Substitutions in a minibinder against an antirestriction protein

The target was an antirestriction protein with the sequence: MRTTTTTPAVYVGTYHKYNCGSIFGKWFDLTEFDGREDFYEACQALHADEWDAEFMFQDQEGIPSQFVSESSIDWDFIAAYKRAEEEGREAAFIAWAEYTGECDYDAFDDAYRGEAESEEDYAREMAEDNGLLNEVPEPLRSYFDFEAWARDLFSSGYVFHDGHVFSN

The starting minibinder had the sequence: GKERARVIQKMSNIIEQMDERSKKSEEAKRIAEEMKALKRAFEANPGYSIVEAQAKIKPIVKAFPKADREQEKEEAAQ

The two are predicted to dock like this:
Amino acid sequence: MRTTTTTPAVYVGTYHKYNCGSIFGKWFDLTEFDGREDFYEACQALHADEWDAEFMFQDQEGIPSQFVSESSIDWDFIAAYKRAEEEGREAAFIAWAEYTGECDYDAFDDAYRGEAESEEDYAREMAEDNGLLNEVPEPLRSYFDFEAWARDLFSSGYVFHDGHVFSN
Amino acid sequence: GKERARVIQKMSNIIEQMDERSKKSEEAKRIAEEMKALKRAFEANPGYSIVEAQAKIKPIVKAFPKADREQEKEEAAQ
């Protein structure tokens, strides 16, 4: 089974060919390129019959709509995605980028807190890991309201999105 | 007139390319057949609006890259 994270890719045609009734084009996996220049060189090679091609990205996958248009790709997003992929965090990075609209990897890294099944599950794990209940007498610990604690956390700075927790 | 002929030629060019590139995928073949059906309907009715025909070409053409991608992924998985 393939992972839930799809590698960023676009289908590259040209406006000229599209307008003339051609579907000629090709999918390029964006992480295979060093950057914008390298990618556009490959696009120009594909459309070598057009000296001054105006490239048209006719479909895309694996990239949030904030970072791609019919005629543009956010190469800062692609670079940050590659950093996340090296650490196995691409799914978390996509989730963060989708809700924030940001692609700065250092900001993502600073914000990322981990995976969780739910807000309450994360709040409970956080309380246990940080010793929150160490000051509570053992007979009283079963009365601790983790649901209320979770509501407080996630209403005041924490975000749960697509199975991932962030704090900005 | 000339505008209708241009639309018919555009449809023909699209169909030719879809037929060439749809041999391995049932979804791509279905998209090609949809385009052929549109061309037949347009040719059969001289009063068929050029604007309406062009509006119907767009979603058919836009569906093809995704079918092409699925075909690539199936081949890579084999």

All structures and effects on binding described here were predicted by computation, and none was measured.

The first mutant carried R21Q, in helix 1 of the binder, where Arg21 hydrogen-bonded to the target's Tyr11 and to the backbone of its Ile23 and Gly25. Once this substitution was introduced, the design became a far weaker predicted binder. Gln21 only grazed target Ile23, and the binder shifted position. Glutamine was probably too short to replace arginine's hydrogen bonds. The starting design remained the current lead.

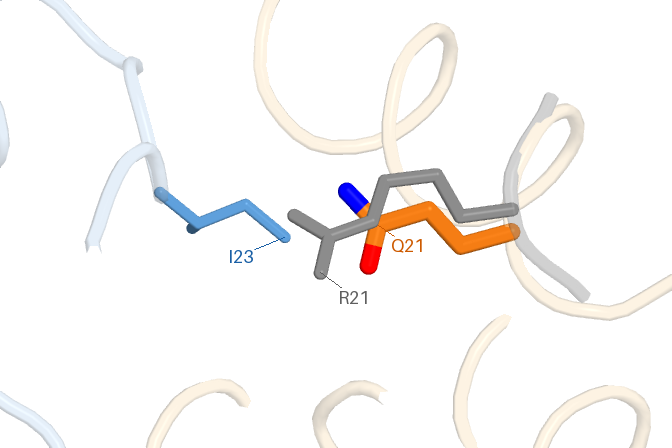
R21Q beside target Ile23, with the earlier binder laid onto the new pose, the old side chain in gray, the new one in orange and the target's residues in blue. Each close-up shows one of several predicted models, with close polar atoms joined by dashes; the discussion ignores those that don't recur across predictions.

D68Y replaced an aspartate in helix 3 that lightly touched target Tyr11 and Trp27. The model suggested that this left affinity lower than before. Tyr68 did pack against target Tyr11, so the contacts did not explain the decline, although the lost negative charge may have mattered.

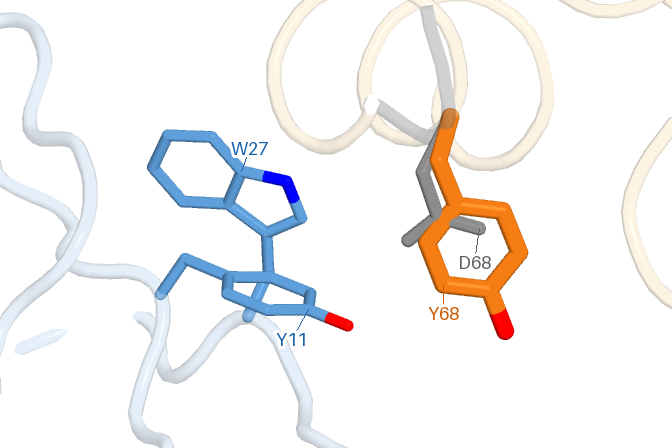
D68Y with target Tyr11 and Trp27.

K66I, also in helix 3, removed a lysine that formed a salt bridge with target Asp59. What followed was a steep decline in predicted binding. The mutant could not be placed reliably on the target, perhaps because a branched, nonpolar side chain was ill suited to this acidic patch.

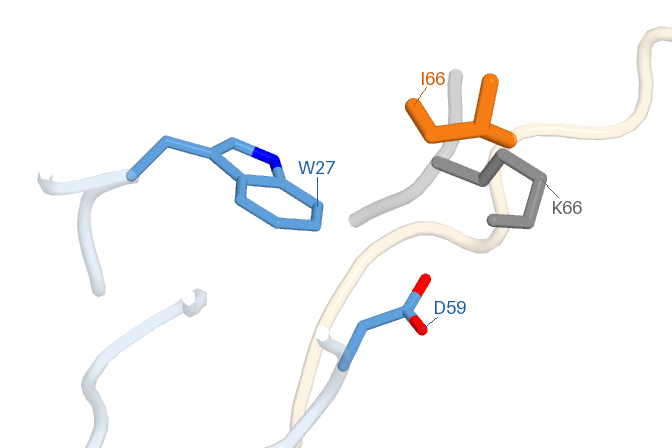
K66I laid onto the earlier design's pose, with target Trp27 and Asp59.

V61E changed a helix 3 valine that rested against target Tyr18 and Ile23. With glutamate in place, the design was expected to bind far more weakly, and no dependable binding mode emerged. The likely cause was the cost of stripping water from a carboxylate to press it against nonpolar side chains.

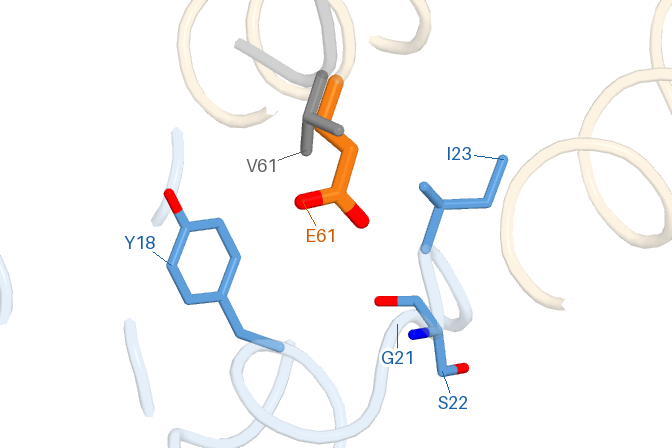
V61E laid onto the earlier design's pose, with target Tyr18, Gly21, Ser22 and Ile23.

K58M altered a helix 3 lysine that only brushed target Tyr18. The calculations put affinity below that of the current lead. Met58 packed on the Tyr18 ring, but this apparently did not make up for losing a charged, well-solvated side chain.

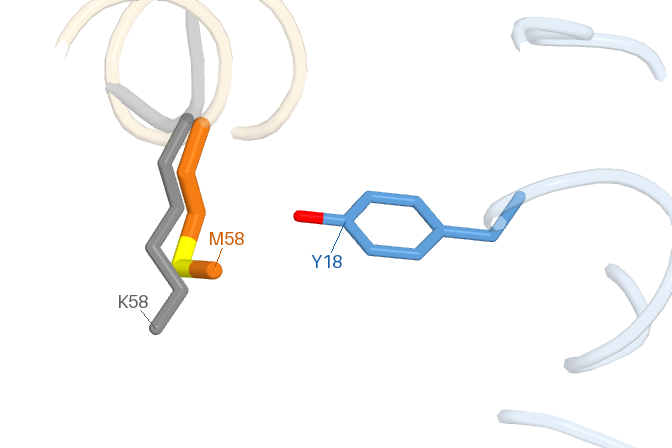
K58M with target Tyr18.

I14K replaced a helix 1 isoleucine that lay against target Gly21. The result was a large fall in computed binding, and the binder's position became uncertain. Glycine leaves its backbone open to close packing, which a compact hydrophobic residue probably supplied better than a long, charged one.

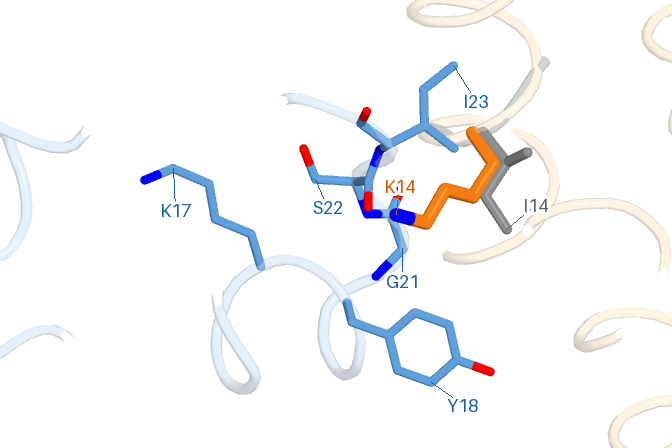
I14K laid onto the earlier design's pose, with target Lys17, Tyr18 and Gly21 to Ile23.

Q17F changed a helix 1 glutamine that packed on target Ser22 and Ile23 and hydrogen-bonded to Ser22 and the backbone of Ile23 and Phe24. Once it was introduced, the modelled binder became much weaker. Phe17 kept only the packing on Ile23, and binder Arg21 lost its bonds to target Tyr11 and the Ile23 backbone. This target loop seemed to need a hydrogen-bonding partner, which a phenyl ring could not be.

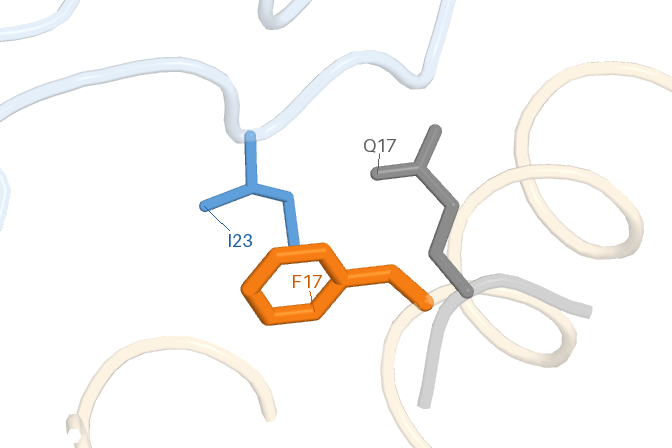
Q17F with target Ile23, the earlier binder laid onto the new pose.

I14Y returned to the binder isoleucine that covered target Gly21. The model suggested that tyrosine left affinity far lower than before, and it found no convincing arrangement of the complex. Taken with I14K, this implied a close fit with little room for longer or more polar side chains.

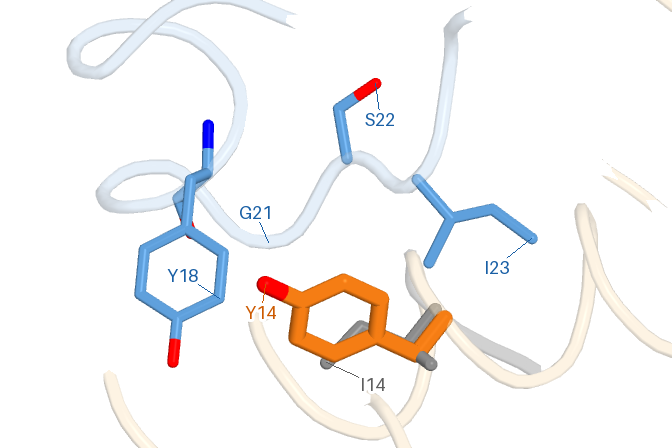
I14Y laid onto the earlier design's pose, with target Tyr18, Gly21, Ser22 and Ile23.

K73L replaced a lysine late in helix 3 that formed a salt bridge with target Glu61. It brought a sharp drop in predicted binding, with no well-defined placement on the target. Leucine could not pair with a carboxylate, and that pairing may have anchored this end of the helix.

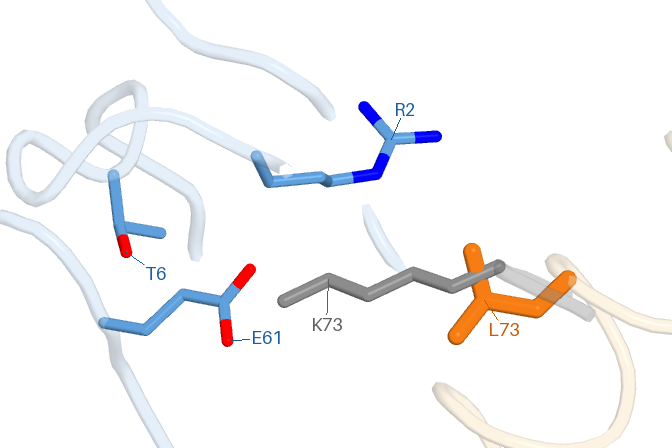
K73L laid onto the earlier design's pose, with target Arg2, Thr6 and Glu61.

K58F put an aromatic ring in place of the binder lysine that skimmed target Tyr18. With this substitution, the design became a weaker predicted binder. Phe58 packed on target Tyr18 and Met56, and helix 1 gained some packing, but binder Arg21 lost its bond to the target's Gly25 backbone and binder Arg69 its salt bridge to target Asp29. As with methionine, added nonpolar contact seemed a poor exchange for the lysine.

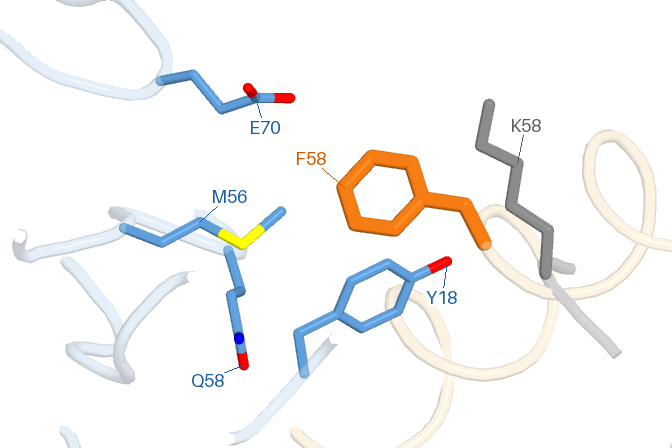
K58F with target Tyr18, Met56, Gln58 and Glu70.

R69K changed a helix 3 arginine that lay against target Trp27 and Glu61 and formed salt bridges with Asp29 and Glu61. Computed affinity came out far below that of the current lead, and the complex could not be modelled with confidence. Positive charge alone was apparently insufficient. Arginine's flat guanidinium group can rest on an aromatic ring while spanning carboxylates, which lysine does poorly.

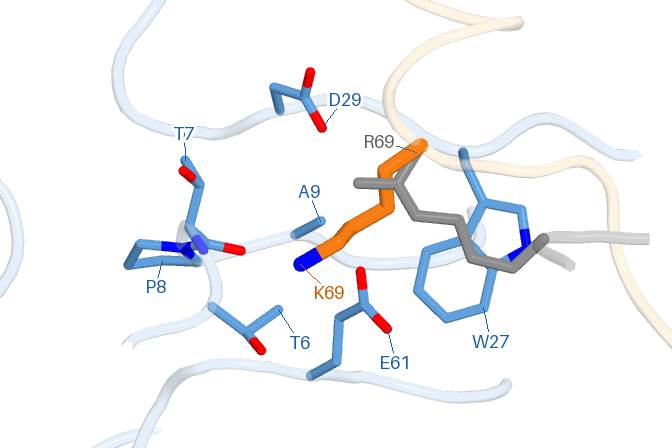
R69K laid onto the earlier design's pose, with target residues including Trp27, Asp29 and Glu61.

D68E lengthened the binder aspartate at the edge of target Tyr11 and Trp27. What followed was an improvement in predicted binding, and this mutant became the current lead. Glu68 itself made no persistent contact with the target. In helix 1, Lys10 gained packing on target Tyr18 and Asn19, and Asn13 on target Gly21, while Met18 left target Ile23 and hydrogen bonds to the target's Phe24 and Gly25 backbone were lost. These changes offered no clear explanation, though glutamate favors helices more than aspartate does and, unlike tyrosine, kept the charge.

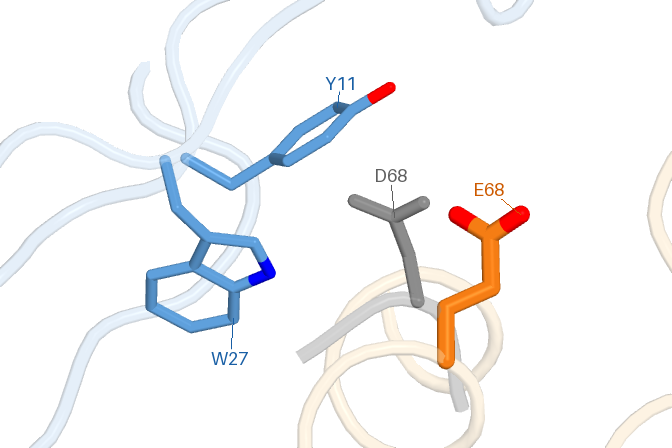
D68E with target Tyr11 and Trp27.

K73L was next made in the lead carrying D68E, where Lys73 still paired with target Glu61. Once leucine was introduced, the binder was predicted to be far weaker. It moved to a different pose, with Leu73 against target Phe24 and Gly25, and binder Arg21 lost its bonds to target Tyr11 and the Ile23 backbone. The result in both backgrounds suggested that the salt bridge helped hold the binder in register.

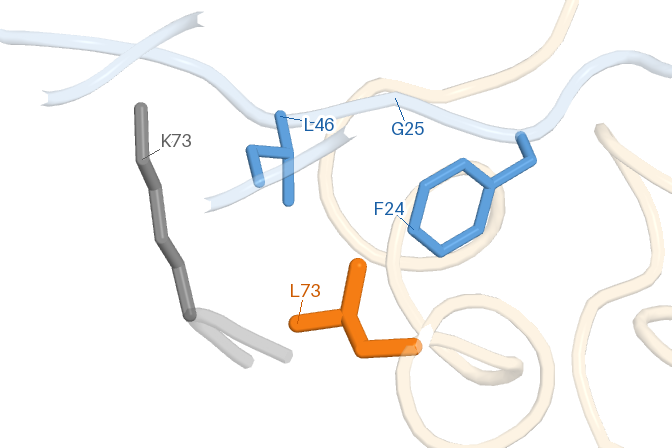
K73L with target Phe24, Gly25 and Leu46, the earlier binder laid onto the new pose.

F64L replaced a helix 3 phenylalanine that packed against target Ile23. The model indicated lower affinity than before. Leu64 scarcely reached Ile23, and binder Lys66 lost a hydrogen bond to the backbone of target Gln60. Leucine was probably too small to fill the space left by the ring.

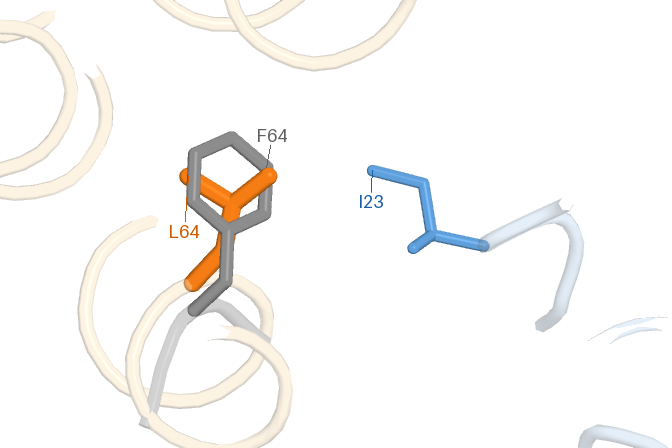
F64L with target Ile23.

P65L changed a helix 3 proline that sat against target Tyr11 and Trp27 and hydrogen-bonded through its backbone to Trp27. The substitution yielded a gain in predicted binding and joined D68E in the current lead. Leu65 kept the backbone bond and packed on target Tyr11 and Gln58. Binder Lys62 moved from target Gln58 to Asp59, and binder Arg69 regained a salt bridge with target Asp29, although some packing on target Tyr18 and Ile23 was lost. Leucine may have fitted this surface better while relieving the strain of a proline within a helix.

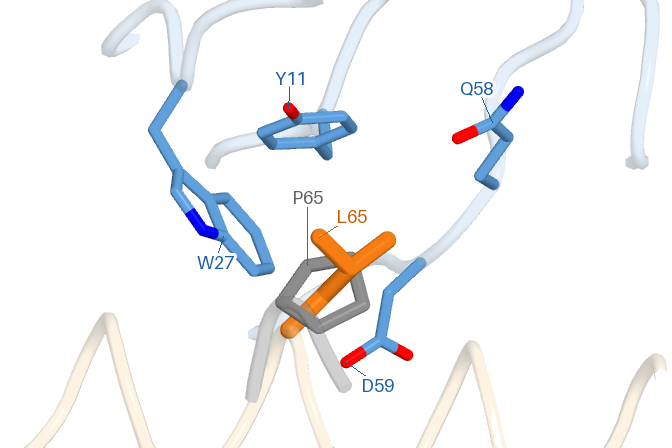
P65L with target Tyr11, Trp27, Gln58 and Asp59.

L65N exchanged that leucine, with its packing on target Tyr11 and Gln58, for a polar residue of similar size. With asparagine there, the design became a much weaker binder in the model. Asn65 retained the Tyr11 contact and the backbone bond to Trp27 but no longer packed on Gln58. The position seemed to prefer a nonpolar side chain, and asparagine, like proline, is also a poor helix former.

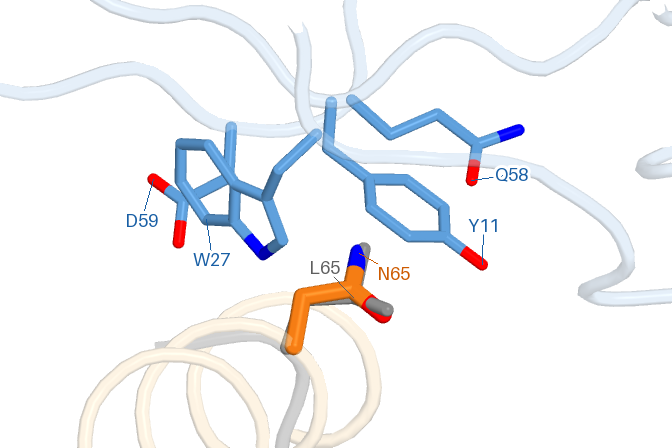
L65N with target Tyr11, Trp27, Gln58 and Asp59.

K66Q replaced the binder lysine that paired with target Asp59 and hydrogen-bonded to the backbone of target Gln60. The model suggested that this left affinity about where it was, and the substitution was not kept. Gln66 made only glancing contacts, while binder Lys62 gained a hydrogen bond to the backbone of target Gln58. The salt bridge thus appeared dispensable in this lead. The contrast with K66I may reflect a need for a polar, helix-compatible residue, though the backgrounds differed.

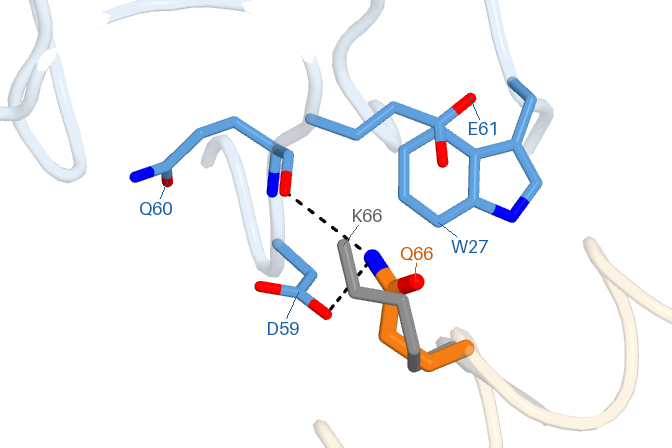
K66Q with target Trp27, Asp59, Gln60 and Glu61.

E70D shortened a helix 3 glutamate that lay near the like charge of target Glu61. It produced no appreciable shift in predicted binding, and the current lead stood. Asp70 had no lasting contact with the target. Either the repulsion had been minor, or its relief was perhaps offset by aspartate's lower helix propensity.

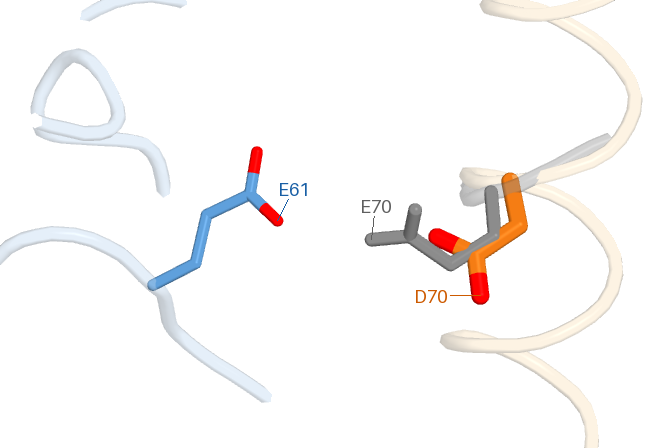
E70D with target Glu61.

The best design overall carried D68E and P65L. It had a confidently modelled interface and was predicted to bind far better than the starting design.

Its sequence was: GKERARVIQKMSNIIEQMDERSKKSEEAKRIAEEMKALKRAFEANPGYSIVEAQAKIKPIVKAFLKAEREQEKEEAAQ

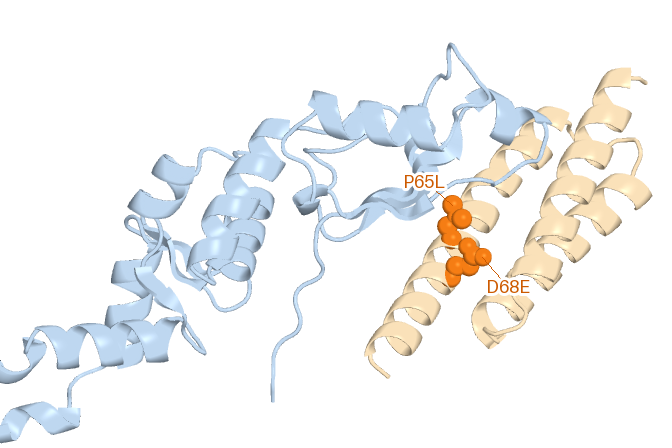
The whole final complex, with the target in pale blue, the binder in pale orange and the side chains changed by D68E and P65L as orange spheres.

The predictions favored a binder that met the target's loop around Gly21 to Ile23 with both close packing and hydrogen bonds. On helix 1, this meant a compact, hydrophobic Ile14 over target Gly21, Gln17 bonding to the loop backbone, and the long Arg21 reaching that backbone and target Tyr11. On helix 3, it meant nonpolar Val61 and aromatic Phe64 against target Ile23, and Leu65 against target Tyr11 and Gln58. The target's acidic Asp29 and Glu61 were best matched by arginine specifically at binder position 69, with Lys73 also pairing with Glu61. Glutamate was preferred at binder position 68 despite making no steady contact, and lysine at 58, where in the best design it packed on target Tyr18 and formed a salt bridge with target Glu70. Binder positions 66 and 70 tolerated the polar replacements tried.

The predictions disfavored charge at the binder's packing positions 14 and 61, a bulky ring at 14 or 17, smaller side chains at 21 or 64, and asparagine at 65. They also went against every exchange of a charged interface residue for a hydrophobic one, even where the new side chain gained contact with the target.